A lone phenylalanine stands out in the largely helical site studied here, among leucines, prolines, glutamines and a few charged side chains. It belongs to the target, a Rap1a immunity protein domain-containing protein from Methylobacteriaceae, and the sequence shown may be one domain of that protein. The binder is a 70-residue minibinder. All structures and binding outcomes that follow are a model's predictions, not measurements.

Target sequence: MRRLSALAALLLLAAPPAARAQSVVDGSDAVVGPAASGTILALVGRQFRDPEARIAGLRKGRAGAVCGTVDLRNRMGTHTGPRPFVAYLAENVLGRLPEGPELRSPASPADFKAMQRAQTLYQANCTEG

Starting binder sequence: NELYEEYGLDEDDPVVRRLVRAVEAGDDAEVDRVLEENPGSMELKEFLLRMYYELWLAANGLTEEEADAQ

Backbone model:
Amino acid sequence: MRRLSALAALLLLAAPPAARAQSVVDGSDAVVGPAASGTILALVGRQFRDPEARIAGLRKGRAGAVCGTVDLRNRMGTHTGPRPFVAYLAENVLGRLPEGPELRSPASPADFKAMQRAQTLYQANCTEG
Amino acid sequence: NELYEEYGLDEDDPVVRRLVRAVEAGDDAEVDRVLEENPGSMELKEFLLRMYYELWLAANGLTEEEADAQ
Repeated sequence: MRRLSALAALLLLAAPPAARAQSVVDGSDAVVGPAASGTILALVGRQFRDPEARIAGLRKGRAGAVCGTVDLRNRMGTHTGPRPFVAYLAENVLGRLPEGPELRSPASPADFKAMQRAQTLYQANCTEG
Repeated sequence: NELYEEYGLDEDDPVVRRLVRAVEAGDDAEVDRVLEENPGSMELKEFLLRMYYELWLAANGLTEEEADAQ
């Protein structure tokens, strides 16, 4: 009658897995639909390798663009704030806009071209009403 | 003069002149202040990235064509 009470305690100690997934944090996944938002999550995960990345402001832009923000953690685990991006899902590419010191310090011609391309595409396809 | 027009900026705009002077002086804090005071201007950020790339090219003794060949 009081047998095996330790087994019941072990079952009660089973915790659910920690939620370590990138997410769309403002419901804007509904705006672009599950296929587009799923592709964005995959691109962000592949490109930035941050399991706690936060995505917001998803919307369709011009010329097949998907626009939004991504908020990544630094090495200390602190989210550094939302940064705009433009993505082209058919091409599997995503460009995040440069901010702050990145603007002053291109690391290479390829880095400058990537930053310039992201700015140009976002301005052309994500910025107006 | 062609650079301003490329980014849709007015060379005589006080904000643009302030930004250019800050870049030329190497005054990073002033550059950051101009951007913070004009957070909705993508044109300023696009122009700024281009100006710093021009400075980077000059510092490395490269034309853009030579840099693209790297």

The phenylalanine is Phe112. Every target residue discussed is numbered 97 or higher, so numbers up to 70 always belong to the binder. At the start, the binder's helix 4 lies across the site, from Met42 near the target's Tyr122 to Trp56 near its Pro109. Acidic residues on helix 3 face the target's Arg104, and others on helix 5 face its Lys113. Each candidate is built from and compared with the parent sequence, meaning the best design so far.

## Candidate 1: Gln70→Ala

Gln70→Ala leaves predicted binding essentially unchanged. The glutamine, in the loop that ends the binder, only grazes the target's Pro109, and alanine makes no lasting contact. There seems to be little here to lose. The starting design remains the parent sequence.

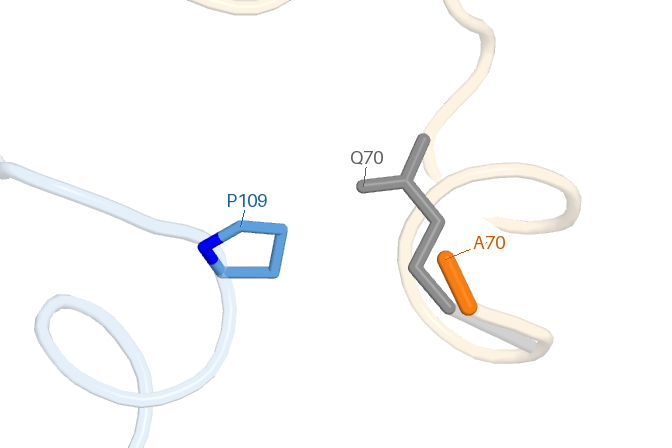
Gln70→Ala near Pro109, with the old side chain in gray, the new one in orange and target residues in blue. Throughout, dashed lines are the polar contacts of just the one model drawn; some don't hold up in repeat predictions, and the text doesn't count them.

## Candidate 2: Leu49→Met

With Leu49→Met, the design performs on a par with the parent sequence in silico. Leu49 projects from helix 4 into a patch formed by the target's Leu103, Phe112, Met115, Gln116 and Gln119. Methionine keeps these contacts and also reaches Pro98. A flexible nonpolar chain of similar size apparently fills the space just as well, but the extra reach brings no evident gain. Leucine stays.

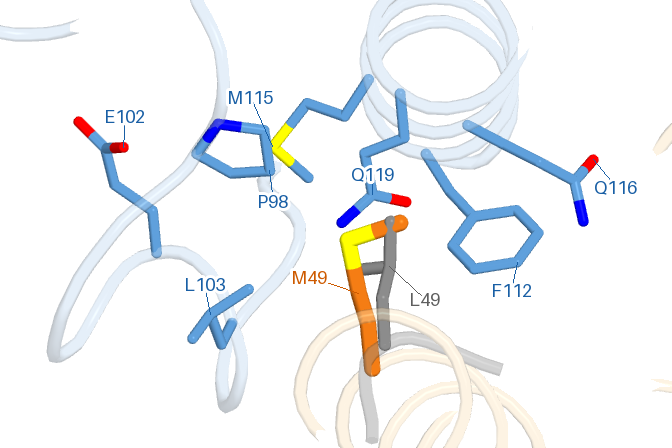
Leu49→Met among the target's Pro98, Leu103, Phe112, Met115, Gln116 and Gln119.

## Candidate 3: Tyr7→Asn

Tyr7→Asn makes no appreciable difference to predicted binding. Tyr7, on helix 1, brushes the target's Gln116, and the shorter asparagine loses that touch. Elsewhere, the binder's Met42 picks up Gln119 and its Arg50 picks up Phe112. Either these small shifts cancel or none matters much. The replacement is not kept.

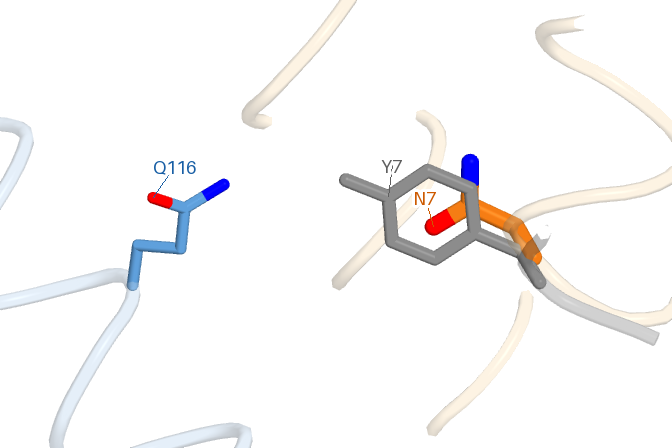
Tyr7→Asn beside the target's Gln116.

## Candidate 4: Asp28→Asn

Asp28→Asn is neutral in silico. Asp28, on helix 3, rests against the target's Arg104 and forms a salt bridge with it. Asparagine has nearly the same shape without the charge, so it keeps the contact and loses the bridge. The binder's Asp32 also pairs with Arg104, which may explain why one charge can be spared. The parent sequence is unchanged.

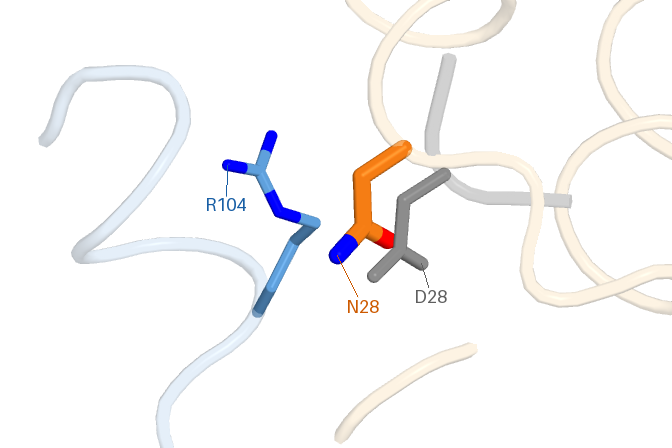
Asp28→Asn next to the target's Arg104.

## Candidate 5: Glu43→Asn/Glu46→Met

Glu43→Asn/Glu46→Met is predicted to boost binding. Both positions lie early in helix 4. Glu43 only skims the target's Gln123, whereas Asn43 hydrogen-bonds to it. Glu46 leans on Gln119, while Met46 lies against both Gln119 and Gln123, and the binder's Met42 gains contact with Gln119 too.

Glutamines offer no charge for a glutamate to pair with, but they do offer amides for hydrogen bonding and methylene groups for nonpolar contact. The new residues plausibly make use of both, although their separate contributions are unknown. This candidate becomes the parent sequence.

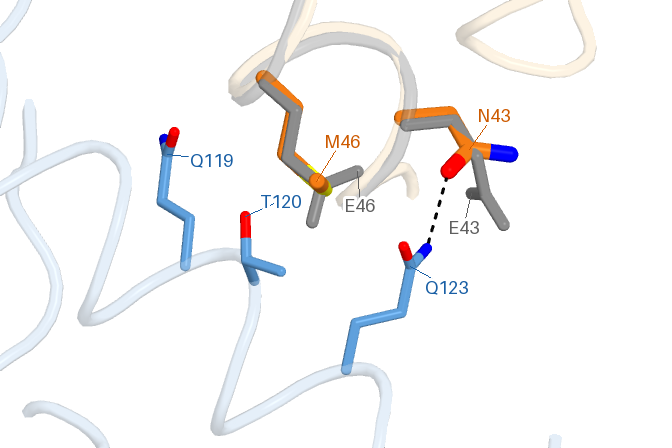
Glu43→Asn/Glu46→Met with the target's Gln119, Thr120 and Gln123.

## Candidate 6: Leu49→Val/Tyr52→Lys

Leu49→Val/Tyr52→Lys underperforms by a wide margin in silico. The shorter Val49 still meets the target's Leu103 and Phe112 and touches Gln119, but it loses Met115 and Gln116. One turn along helix 4, Tyr52 lies against Arg104. Lys52 keeps that contact and adds Phe112, while placing a positive charge beside the arginine's. The binder also loses the contact between Met42 and Gln119 and the salt bridge between Lys45 and Glu99.

An underfilled patch, charge repulsion or both could be responsible. Neither replacement is carried forward.

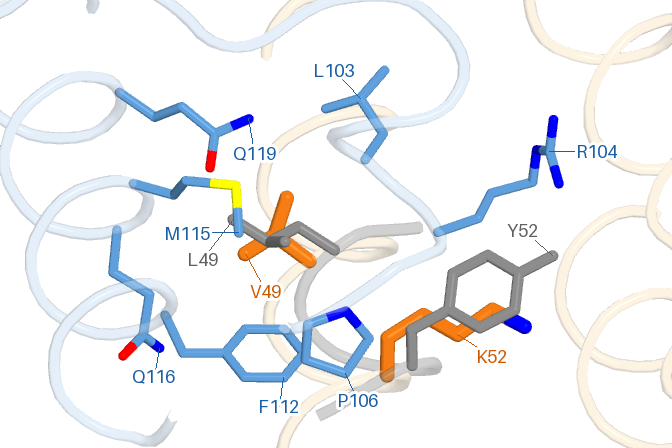
Leu49→Val/Tyr52→Lys with target residues including Leu103, Arg104, Phe112, Met115 and Gln116.

## Candidate 7: Met42→Glu/Trp56→Phe

Met42→Glu/Trp56→Phe is predicted to diminish binding sharply. In the parent sequence, Met42 nestles among the target's Leu97, Gln119, Tyr122 and Gln123, while Trp56, far along helix 4, covers Pro109 and Phe112. The model cannot place this candidate on the target reliably, so its new contacts cannot be read. A charge in partly nonpolar surroundings and a smaller ring over the proline are both plausible liabilities. The pair is discarded.

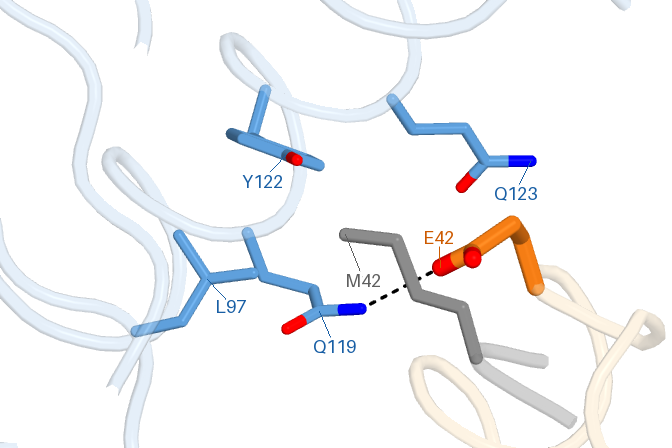
Met42→Glu with the target's Leu97, Gln119, Tyr122 and Gln123.

## Candidate 8: Asp32→Glu/Lys45→Tyr

Asp32→Glu/Lys45→Tyr falls far below the parent sequence in silico. Asp32, on helix 3, forms a salt bridge with the target's Arg104. Lys45, on helix 4, forms one with Glu99 and lays its chain along Leu103. The candidate's position on the target is too uncertain to describe. Glutamate preserves the charge at greater length, whereas tyrosine trades a flexible cation for a bulky ring. The second change is chemically more drastic, but the two are not tested apart. Both are dropped.

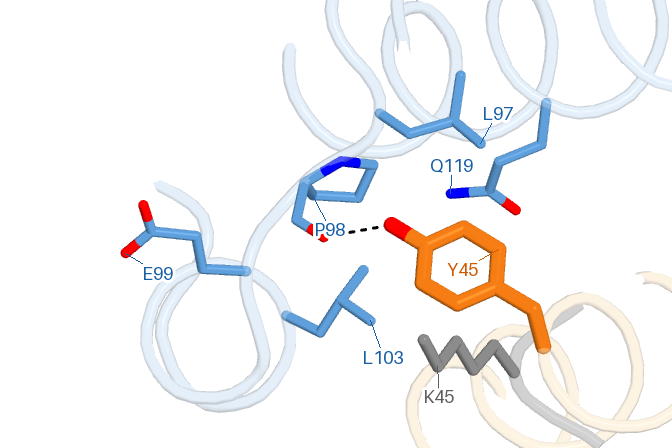
Lys45→Tyr with the target's Leu97, Pro98, Glu99, Leu103 and Gln119.

## Candidate 9: Glu2→Asp/Glu54→Arg

Glu2→Asp/Glu54→Arg outperforms the parent sequence in silico. Neither position 2, on helix 1, nor position 54, on helix 4, holds a persistent contact with the target before or after. Elsewhere, the binder's Trp56 gains contact with Pro106, and its Glu64 loses a salt bridge to Lys113. These contacts do not clearly explain the gain, which may come indirectly from how the binder's helices settle. Both replacements enter the parent sequence.

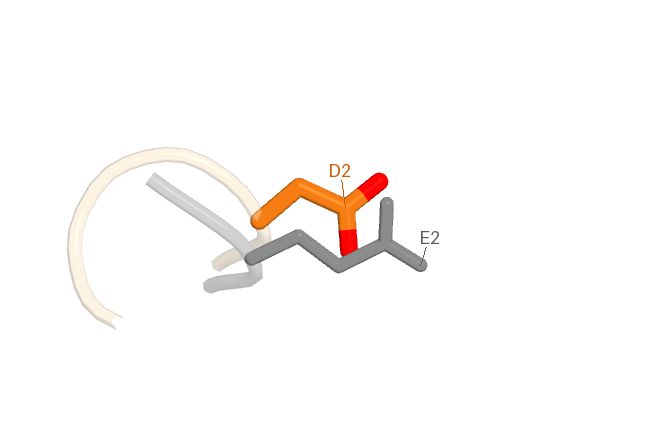
Glu2→Asp, with no target residue close enough to be drawn.

## Candidate 10: Asp68→Leu

A steep drop in predicted binding follows Asp68→Leu. Asp68, on helix 5, forms a salt bridge with the target's Lys113. Leucine still touches the lysine but cannot balance its charge. The parent sequence has already lost the Glu64 bridge to this residue, so the replacement probably strips Lys113 of its remaining acidic partner. Aspartate is retained.

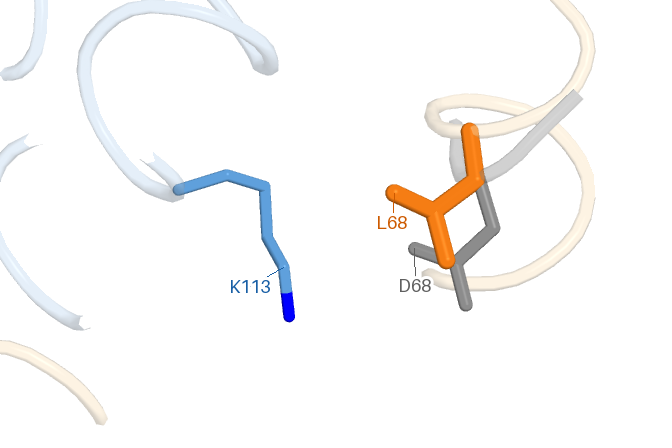
Asp68→Leu beside the target's Lys113.

## Candidate 11: Tyr53→Met

Tyr53→Met is predicted to diminish binding greatly. From helix 4, the tyrosine ring spans the target's Pro109 and Phe112. Methionine holds on to Phe112 alone, and the binder's Asn43 also loses its hydrogen bond to Gln123. Flat aromatic faces sit well against proline rings, and a thin, flexible chain seems unable to cover the same surface. Tyrosine stays.

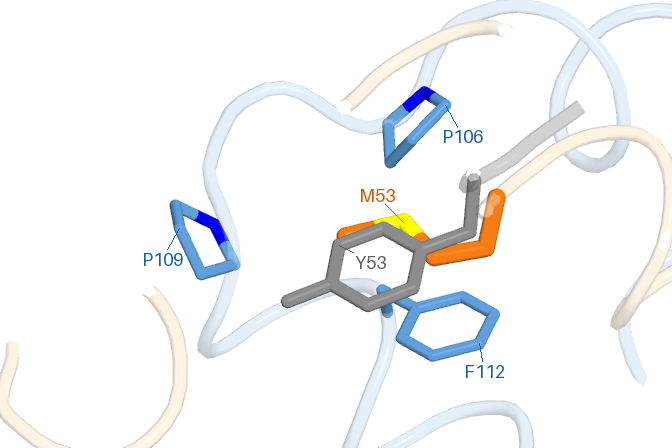
Tyr53→Met with the target's Pro106, Pro109 and Phe112.

## Candidate 12: Met42→Gln

Met42→Gln underperforms badly in silico. Methionine fits closely against the target's Leu97, Gln119, Tyr122 and Gln123. Glutamine loses Tyr122 and only skims the rest, and a new hydrogen bond from the backbone of the binder's Ala67 to Lys113 does not make up for it. The two side chains are similar in length, so nonpolar character is the likely requirement. That also fits the result for candidate 7, which has glutamate here. Methionine is kept.

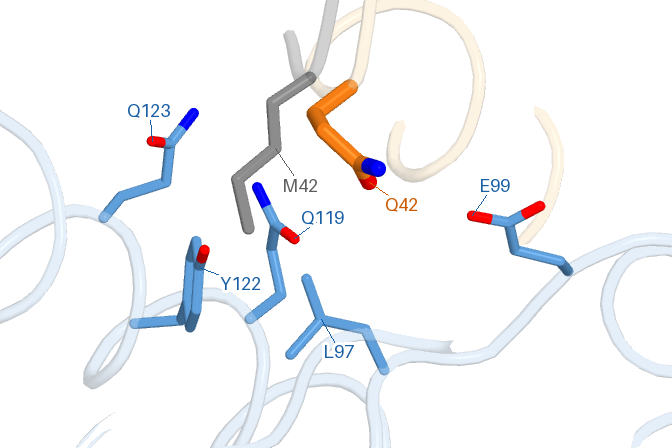
Met42→Gln with the target's Leu97, Glu99, Gln119, Tyr122 and Gln123.

## Candidate 13: Leu49→Ser

The model expects Leu49→Ser to diminish binding severely. Leucine's close contacts with the target's Leu103, Phe112, Met115 and Gln116 all fade to light touches, although the binder's Tyr7 gains a hydrogen bond to Gln116. Small, polar serine probably leaves this oily patch unfilled. Together with the tolerated methionine, this points to a need for nonpolar bulk at position 49. The parent sequence stands.

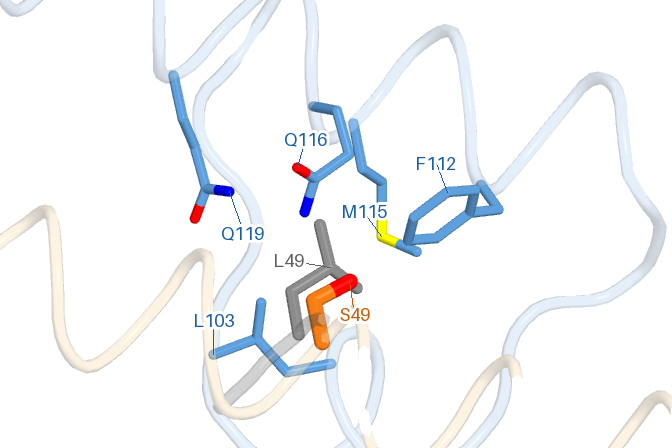
Leu49→Ser facing the target's Leu103, Phe112, Met115, Gln116 and Gln119.

## Candidate 14: Tyr7→Thr/Leu49→Ile

Tyr7→Thr/Leu49→Ile heavily underperforms the parent sequence in silico. Thr7 gives up the tyrosine's faint contact with the target's Gln116. Ile49 keeps Leu103, Met115 and Gln116 and adds Gln119, but loses Phe112.

Other contacts shift along helix 4. Trp56 gains Phe112 but leaves Pro106, losing a hydrogen bond to that residue's backbone. Met42 loses Gln119, Met46 gains Thr120, and Lys45 hydrogen-bonds to the backbone of Pro98. Isoleucine, like valine, branches close to the backbone and may seat the helix differently, though a role for Thr7 cannot be excluded. Neither replacement is adopted.

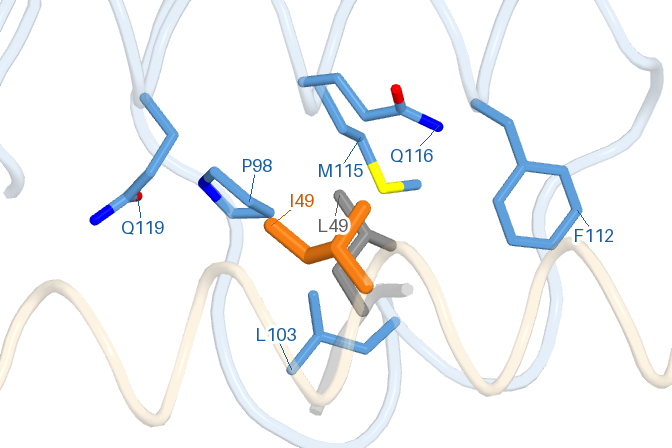
Leu49→Ile among the target's Pro98, Leu103, Phe112, Met115, Gln116 and Gln119.

## Candidate 15: Asp28→Asn

Asp28→Asn, now made in the updated parent sequence, again leaves predicted binding about level. As before, asparagine stays against the target's Arg104 without the salt bridge. The charge at position 28 thus appears dispensable in both backgrounds, each of which has Asp32. With nothing gained, aspartate remains.

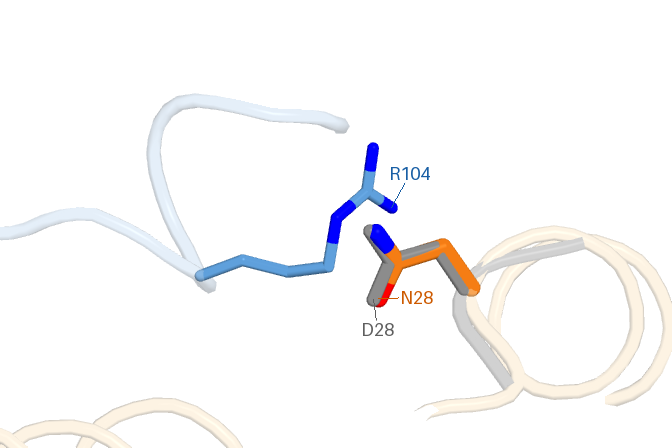
Asp28→Asn alongside the target's Arg104.

## Candidate 16: Lys45→Arg

Lys45→Arg is predicted to boost binding. In the current parent sequence, Lys45 rests on the target's Leu103. Arginine keeps that contact, and its backbone forms a hydrogen bond with Gln119, as the lysine's did in the starting design. Since this bond does not involve the side chain, the longer arginine may help by steadying helix 4 against the target while preserving a flexible chain and a positive charge. Arg45 joins the parent sequence.

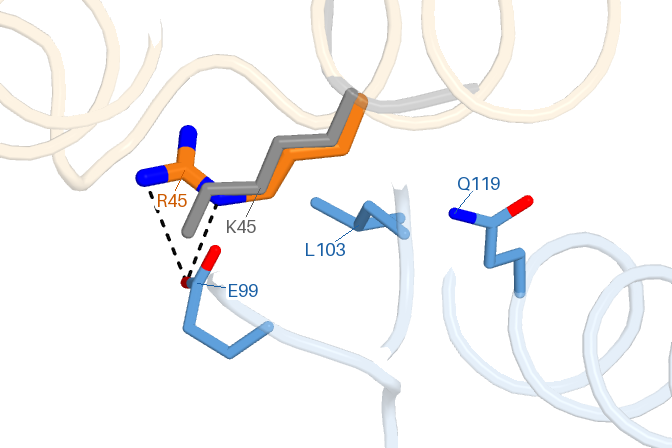
Lys45→Arg with the target's Glu99, Leu103 and Gln119.

## Candidate 17: Tyr7→Trp

With Tyr7→Trp, the design underperforms drastically in silico. Tryptophan loses the tyrosine's slight contact with the target's Gln116. The binder's Arg45 also loses its backbone hydrogen bond to Gln119, and Trp56 parts from Ala107. Asparagine at position 7 gives up Gln116 without harm in an earlier background, so that loss is an unlikely cause. The larger ring may instead crowd the binder and displace helix 4. Tyrosine is retained.

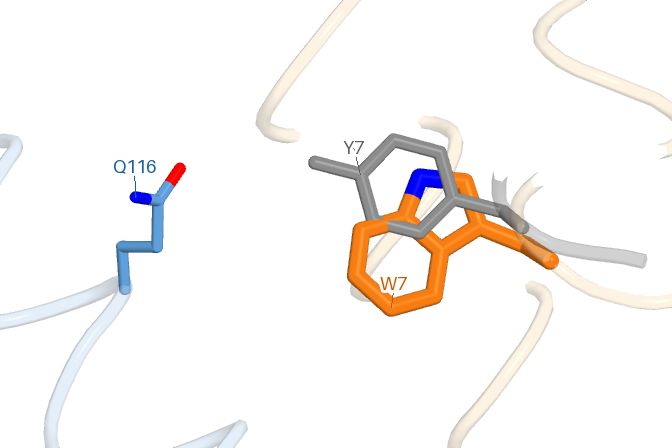
Tyr7→Trp near the target's Gln116.

## Candidate 18: Ser41→Asp/Gln70→Met

Ser41→Asp/Gln70→Met roughly matches the parent sequence in silico. Position 41, in the loop before helix 4, has no stable target contact as either residue, and Met70 grazes the target's Pro109 much as glutamine does. The binder's Leu48 loses Leu103 and its Trp56 loses Ala107, at no clear net cost. The pair is not carried forward.

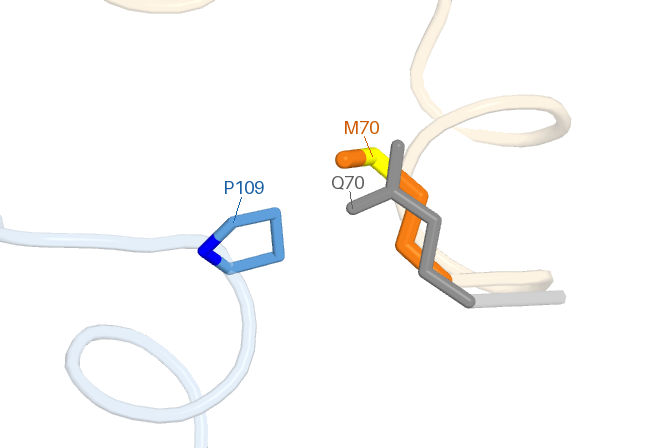
Gln70→Met near the target's Pro109.

## The best design

The best design is candidate 16, which carries Glu2→Asp/Glu43→Asn/Lys45→Arg/Glu46→Met/Glu54→Arg. It far outperforms the starting design in silico, and its interface is modelled with confidence.

Final binder sequence: NDLYEEYGLDEDDPVVRRLVRAVEAGDDAEVDRVLEENPGSMNLRMFLLRMYYRLWLAANGLTEEEADAQ

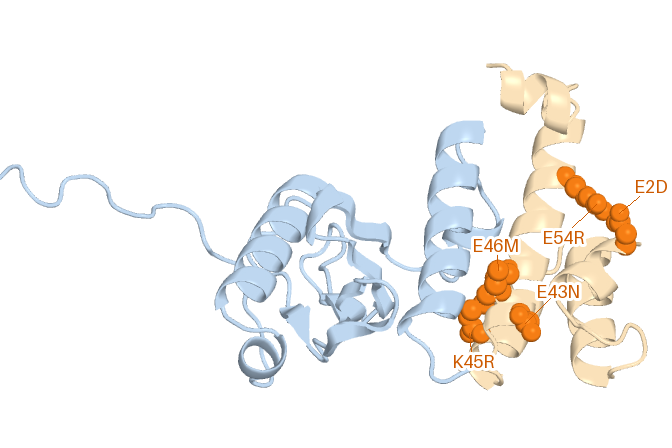
The final complex, with the target in pale blue, the binder in pale orange and side chains that differ from the start as orange spheres.

## What this target wants

The predictions favor an interface carried by helix 4. They favor leucine or methionine at position 49 against the target's Leu103, Phe112 and Met115, methionine at 42 against Leu97 and Tyr122, and an aromatic ring at 53 across Pro109 and Phe112. Arginine is preferred to lysine at 45, and Asn43 with Met46 suits the target's Gln119 and Gln123. Tyr52 lies over Leu103 and Arg104, and Trp56 over Pro106 to Pro109, though neither is tested alone.

At the edges, the predictions favor an acid at 68 for the target's Lys113, while the charge at 28 is optional with Asp32 facing Arg104. Asp2 with Arg54 helps for unclear reasons, and position 70 seems permissive. The changes to avoid are polar side chains at 42, a small polar one at 49, loss of the ring at 53 or the charge at 68, and tryptophan at 7. Valine or isoleucine at 49 and tyrosine at 45 are also suspect, although each appears only alongside another replacement.